Antibody replacements against a DUF2147 domain protein

The antibody covers a surface made mostly of strands, where exposed aromatic side chains lie among lysines and acidic residues. That surface belongs to the target, a DUF2147 domain-containing protein from Gammaproteobacteria. Every structure here, and every gain, loss or lack of change, is computed rather than measured.

Target sequence: MKMPLISTSLSVLCGLLLLTTAQAADPHSPVGQWKTIDDKSGKPKSIVQITEDNGILTGKIVELLEGAAEKTCSKCEGNLQDKPLVGMRILWDLKKDGDEWIDGKIFNPADGGTYTSKAKLSSNGKTLEVTGKWMFFSKQQQWQRVN

Starting Fv: VH: QVQLQQSGADLVRPGASVKLSCTASGFTFKNFFMHWVKQRPEQGLEWIGRIDPDNGKAKYAPKFQDKATLTADTSSNTAYLQLSSLTSEDTAVYYCGRGDQAVSWGQGTTLTVSS VL: DIVMTQSQKLMSTSVGDRVSITCKASQIVSYFVAWYQQKPGQSPKPLIYLASTRETGVPDRFTGSGSGTDFTLTINNVQSDDLADYFCLQYKYMPVTFGAGTKLELK

Predicted complex (target, then binder):
């Protein structure tokens, strides 16, 4: 009996499975994918991917959903004017402080404003409370974990 | 449900100070700016300022810089407007409001300054 | 300070009419304009923000339009419940400033 023991195929499959399980969402971390809600319609607006580098969180739009009104930033100024929303960095500079992530920025393409931002993770890790404050505005959103 | 309960009507004499209160419920108080406006029939609506309850920092309209002091107490979810050196010009209805995409106002407090 | 001018202080209308209330800013404020409704003895109620976005629960017969310096609140199919004072305001620059208001009443 010749063993087609292509152990390399099983090793590669096991390696992929290990990498996949190692990247599973940490319920104690904002890292992962988050569904945002359009405040006006109540419908899902986008998927935001949050990543971490040296304890600093960054988020970008990776997908637009049914609640998104536009595909480009018509209200942006400068080098972002009319740029695609997918791939746009909208959240940055968040640093952990206790049970919150603080001193960040969030960009709102709907009004062209950059807000000073905080984020707080729910105890079960499924909801991210994101706040933004800019000029006379304050906003709070509840983002729902996807992955 | 979001509620802003303002303190009751007050009658005060010229030269005094008064502290008006606005108690919030139904939302995370520290996450929203709290605004204050003054309304008089002849003068309309005037923005006094706003406070960030998370850090206690306030911004004021220039007209109110030396008249008003905004404070917030996150332990009681209460915003305060203090008015000093009262004159008849301070007779008005005062509204507190939660800063959102638009401002949601409390029921108002009538202040009367009379000798 | 930016002056918000509502040139019409009083407008008479009939139920079912279309009414347009105007507001002019003394400087460019882009789309950072809101509209409020106020009935006697009540606090102001938000209708429109960012010039054209309706606040939740506001009927779609209320529409806001304009940008820059010239803004309009249009009320289609006026109802008796719509009889109130209407204020514009700008919030692009500090301090926030309000128009003097337009009163909508029945003929």
């Amino acid at each position: 009996m010749k063993m087609p023991l292509i152990s390399t195929s099983l090793s590669v499959l096991c390696g992929l499975l290990l990498l996949t399980t190692a990247q599973a969402a940490d319920p104690h971390s904002p890292v992962g994918q988050w569904k945002t809600i359009d405040d006006k319609s109540g419908k899902p607006k986008s998927i935001v991917q949050i990543t971490e580098d040296n304890g600093i969180l960054t988020g970008k739009i990776v997908e637009l959903l049914e609640g998104a009104a536009e595909k480009t930033c018509s209200k942006c100024e400068g080098n972002l004017q009319d740029k695609p929303l997918v791939g746009m960095r909208i959240l940055w500079d968040l640093k952990k402080d206790g049970d919150e992530w603080i001193d960040g920025k969030i960009f709102n393409p709907a009004d062209g404003g950059t807000y000073t931002s905080k984020a707080k993770l729910s105890s079960n890790g499924k909801t991210l409370e994101v706040t933004g404050k800019w000029m006379f505005f304050s906003k709070q959103q509840q983002w729902q974990r996807v992955n | 449900q979001v509620q802003l309960q303002q303190s009751g009507a007050d009658l005060v004499r010229p030269g005094a100070s008064v502290k008006l209160s606005c108690t919030a419920s139904g939302f995370t108080f520290k996450n929203f700016f709290m605004h204050w406006v003054k309304q008089r029939p002849e003068q309309g609506l005037e923005w006094i300022g706003r406070i960030d309850p998370d850090n206690g920092k306030a911004k004021y309209a220039p007209k109110f810089q030396d008249k008003a002091t905004l404070t917030a107490d996150t332990s009681s979810n209460t915003a305060y407007l203090q008015l000093s050196s009262l004159t008849s010009e301070d007779t008005a209805v005062y509204y507190c409001g939660r800063g959102d995409q638009a401002v949601s106002w409390g029921q108002g407090t009538t202040l009367t300054v009379s000798s | 300070d930016i002056v918000m001018t509502q040139s019409q202080k009083l407008m008479s209308t009939s139920v079912g009419d279309r009414v347009s209330i105007t507001c002019k800013a003394s400087q460019i404020v882009s789309y950072f304009v809101a509209w409020y409704q106020q009935k006697p003895g009540q606090s102001p109620k938000p209708l429109i923000y960012l010039a054209s976005t309706r606040e939740t629960g506001v009927p779609d017969r209320f529409t806001g339009s304009g940008s820059g310096t010239d803004f309009t609140l249009t009320i289609n199919n006026v109802q008796s419940d719509d009889l109130a004072d209407y204020f514009c305001l700008q919030y692009k620059y500090m301090p926030v400033t309000f128009g003097a208001g337009t009163k909508l009443e029945l003929k």

Numbering runs sequentially along each chain. Antibody residues are marked VH or VL, and unmarked residues are the target's. At the start, VH F33, VH H35, VH W47, VL Y91, VL M94 and VL V96 surround F136, while VH K30, VH D52 and VH D54 form salt bridges with E100, K133 and K118, respectively. Each trial is compared with the parent, the best design so far.

What does VH Q101→Y + VL V96→L do? The variant is predicted to bind more tightly and becomes the parent. In CDR-H3, the glutamine only grazes the target, whereas tyrosine hydrogen-bonds to N108 and D111 and lies against D111, F137 and K139. A ring with a polar tip plausibly suits this mixed patch. K139 also gains a salt bridge with VH D100 and contact with VH F32. In CDR-L3, leucine meets F136 as valine does. Neither replacement is tested alone, so they share the credit.

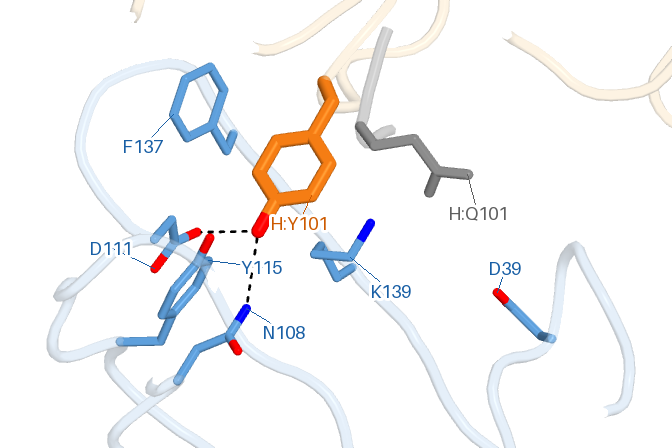
VH Q101→Y near N108, D111, F137 and K139, with the old side chain gray, the new one orange and target residues blue. In every panel, a dashed line is a polar contact in that particular model; the text follows the consensus of the predictions, so the two can differ.

How does VH D100→L + VL Y91→V fare? It is predicted to bind much more weakly. Leucine in CDR-H3 gives up the salt bridge to K139 and merely brushes F136. Hydrogen bonds from VH G99 to S138 and from VH Y101 to N108 also disappear. Valine in CDR-L3 keeps the tyrosine's contact with F137, making the lost aspartate the likelier cause.

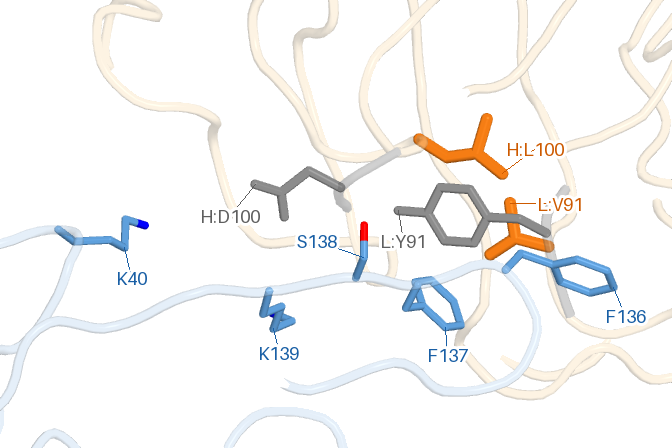
VH D100→L + VL Y91→V beside F136, F137, S138 and K139.

What follows from VH Y101→Q + VL S30→G? The antibody is predicted to bind more weakly. Glutamine still reaches D111 and F137 but loses N108 and K139, and the VH D100 salt bridge goes too. VL position 30, in CDR-L1, has no lasting contact as either residue. This suggests that the tyrosine both fills its site and steadies its neighbors.

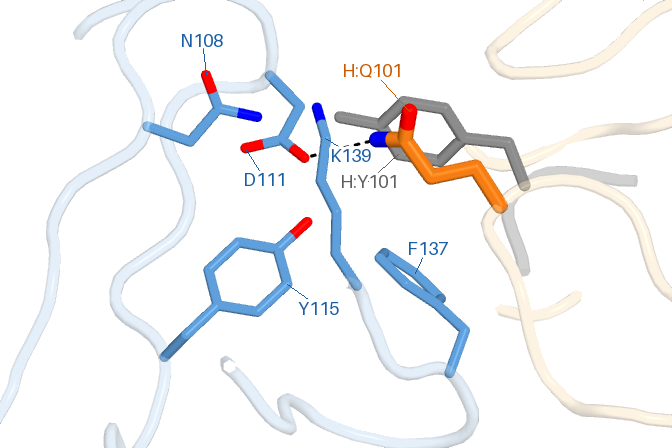
VH Y101→Q among N108, D111, F137 and K139.

And VH K30→R + VH D100→V? This pair is predicted to bind far more weakly. No reliable arrangement of the complex emerges, so only the parent's contacts offer clues. Arginine retains the charge that CDR-H1 presents to E100, whereas valine cannot form a salt bridge with K139. The latter seems the greater loss, though either could contribute.

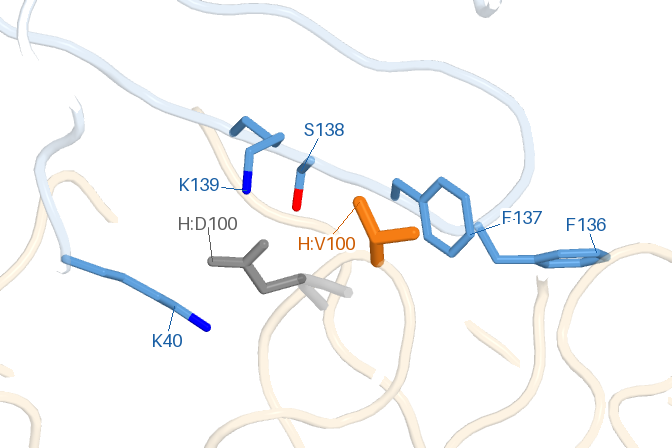
VH D100→V near F137, S138 and K139, with the variant superimposed on the parent's pose.

What happens with VH G99→H + VL Y91→W? The design is predicted to bind much more weakly, and its placement is uncertain. In the parent, this CDR-H3 glycine hydrogen-bonds backbone to backbone with S138, and VL Y91 rests against F137. Such a close approach may leave little room for a histidine or a larger ring.

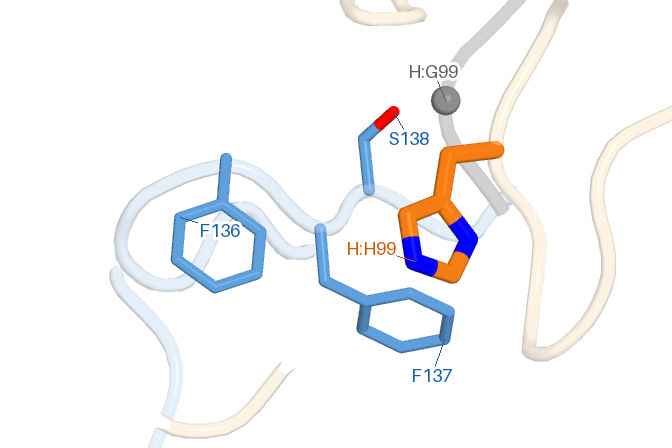
VH G99→H beside F136, F137 and S138.

How does VH F32→N + VL F32→Y compare with the parent? It is predicted to bind far more weakly, with no dependable model of its contacts. The CDR-H1 phenylalanine lies across S138, K139 and Q140, which a small, polar asparagine would probably cover poorly. The CDR-L1 phenylalanine meets W134 and F137, where an added hydroxyl might lack a partner. The trial cannot separate these effects.

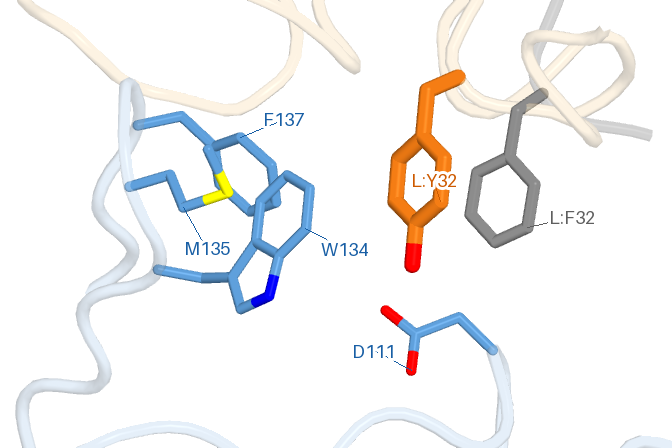
VL F32→Y near D111, W134, M135 and F137.

What is the effect of VH G99→D + VL Y91→R? The Fv is predicted to bind much more weakly, and it shifts on the target. Instead of engaging S138 and F137, both positions now meet H28, and the arginine forms a salt bridge with D26. VH K30 loses E100, and VH F32 leaves S138 and K139. The original site probably accommodates charges poorly so close to its aromatic rings.

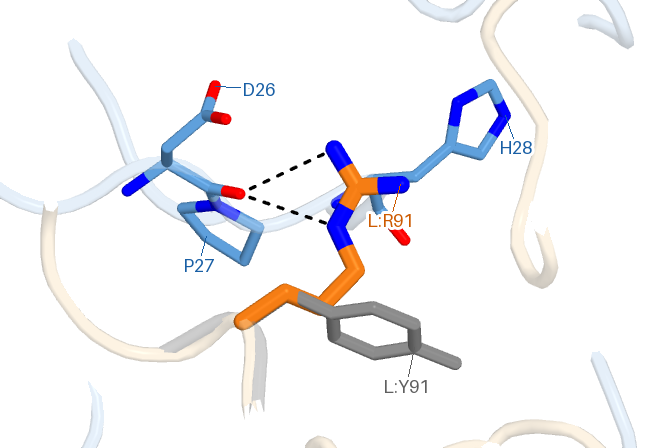
VL Y91→R near D26, P27 and H28, with the parent superimposed on the new pose.

What about VH D100→A + VH Y101→F? Together they are predicted to make the antibody bind far more weakly. The modelled complex is unreliable, but alanine lacks the carboxylate that pairs with K139, and phenylalanine lacks the hydroxyl available to N108 and D111. Keeping a ring in CDR-H3 appears insufficient when both polar groups go.

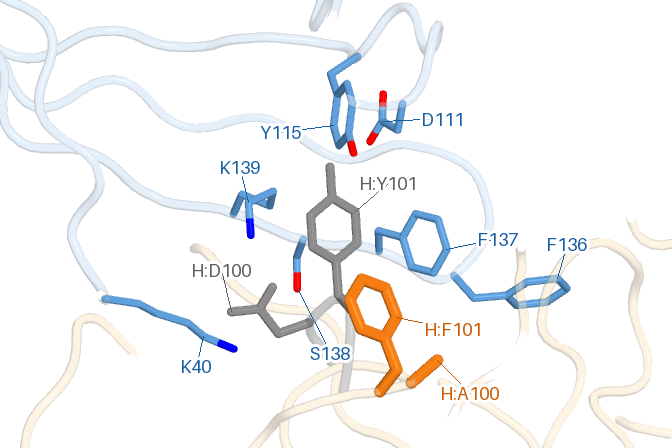
VH D100→A + VH Y101→F near D111, F137 and K139, overlaid on the parent's pose.

Where does VH H35→D + VL L50→Y lead? This variant is predicted to bind much more weakly and cannot be placed with confidence. The CDR-H1 histidine touches F136 and hydrogen-bonds to its backbone, a double role that a shorter, charged aspartate may not fill. The CDR-L2 leucine only skims D111, though a tyrosine there could add crowding.

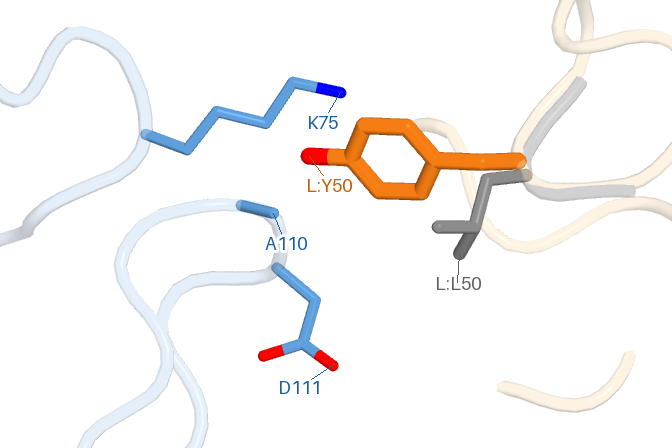
VL L50→Y near K75, A110 and D111, overlaid on the parent's pose.

How does VH F32→L + VH D52→Q turn out? It is predicted to bind far more weakly, and its new contacts are unresolved. Leucine removes the flat ring over S138, K139 and Q140, while glutamine in CDR-H2 removes the charge paired with K133. Either loss could explain the result.

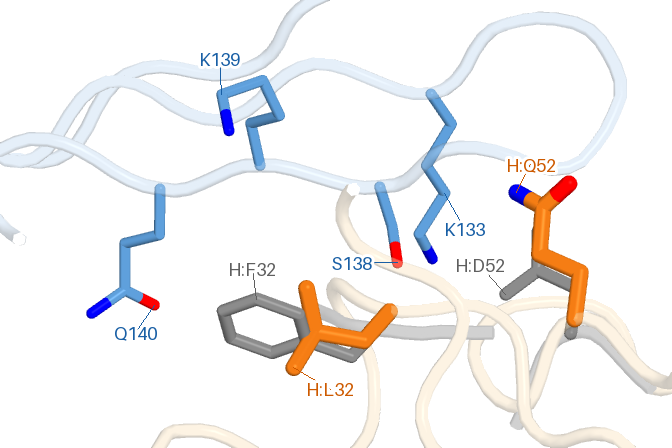
VH F32→L + VH D52→Q beside K133, S138, K139 and Q140, overlaid on the parent's pose.

What comes of VH F33→L + VL Y91→V? The design is predicted to bind more tightly, and both replacements enter the parent. Leucine in CDR-H1 keeps the contacts with K133, F136, F137 and S138, including the backbone hydrogen bond to S138. Valine still meets F137. These unchanged contacts do not explain the gain, but neither position appears to need a ring. Valine's acceptance here also points to VH D100→L as the cause of their earlier joint loss.

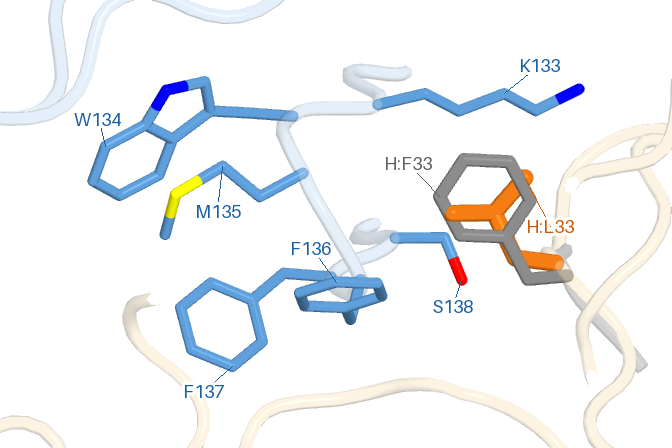
VH F33→L among K133, F136, F137 and S138.

What does VL T53→E + VL V91→M bring? This variant is predicted to bind more tightly and takes over as parent. In CDR-L2, threonine has no persistent contact, while glutamate just reaches K40, perhaps with some electrostatic attraction. Methionine meets F137 as valine does, and its longer, flexible chain may fit the ring better. Their separate contributions are unknown.

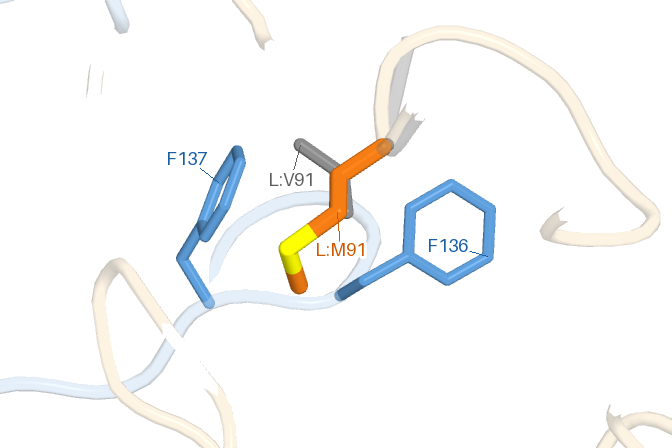
VL V91→M beside F136 and F137.

How does the antibody respond to VL Y31→R + VL Y93→S? It is predicted to bind about as tightly as before, so the parent stays. The CDR-L1 tyrosine touches K75 and D111 and hydrogen-bonds to the D111 backbone. Arginine keeps only K75, bringing like charges together, and VL L50 also loses D111. In CDR-L3, either residue only grazes F136. The contacts leave unexplained why these losses cost so little.

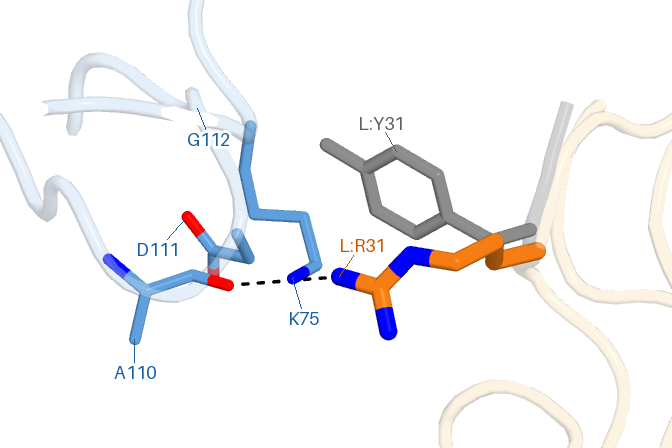
VL Y31→R near K75, A110, D111 and G112.

What results from VH L33→K + VL K92→E? The Fv is predicted to bind much more weakly, with no trustworthy placement. Lysine would put a positive charge beside K133 and the rings of F136 and F137, a likely mismatch. The parent's CDR-L3 lysine scarcely reaches M135 and F136, although reversing its charge may matter too.

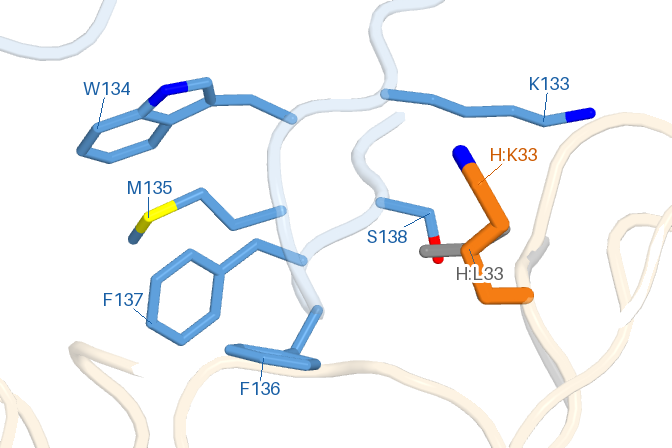
VH L33→K among K133, F136, F137 and S138, overlaid on the parent's pose.

The best design overall carries VH F33→L + VH Q101→Y + VL T53→E + VL Y91→M + VL V96→L. It is predicted to bind much more tightly than the start, and its interface is modelled with confidence.

Final Fv: VH: QVQLQQSGADLVRPGASVKLSCTASGFTFKNFLMHWVKQRPEQGLEWIGRIDPDNGKAKYAPKFQDKATLTADTSSNTAYLQLSSLTSEDTAVYYCGRGDYAVSWGQGTTLTVSS VL: DIVMTQSQKLMSTSVGDRVSITCKASQIVSYFVAWYQQKPGQSPKPLIYLASERETGVPDRFTGSGSGTDFTLTINNVQSDDLADYFCLQMKYMPLTFGAGTKLELK

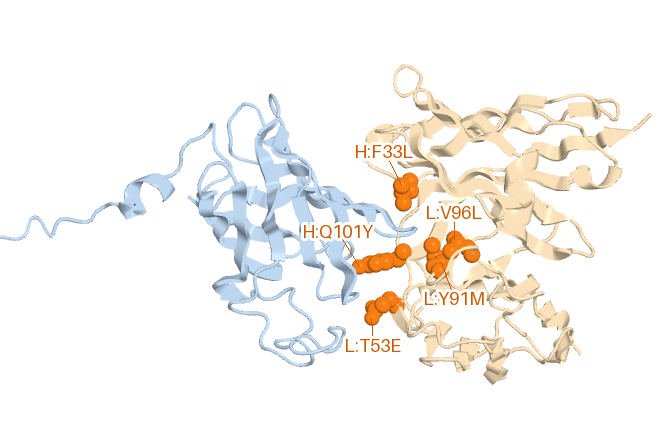
The whole final complex, with the target pale blue, the antibody pale orange and side chains that differ from the start as orange spheres.

The predictions favor a largely nonpolar enclosure for F136 and F137: leucine at VH 33 and VL 96 and methionine at VL 91, alongside the retained VH H35, VH W47, VL F32 and VL M94. Along S138 to Q140, they favor phenylalanine at VH 32, glycine at VH 99 for backbone contact, and aspartate at VH 100 for K139, with tyrosine at VH 101 reaching N108 and D111. The favored design also keeps complementary charges facing E100, K118 and K133, while VL 31 and VL 93 appear more tolerant. As far as paired replacements can show, the changes to avoid are new charges beside F136 and F137, a bulky or charged side chain at VH 99, loss of the VH F32 ring, and removal of the polar groups in CDR-H3.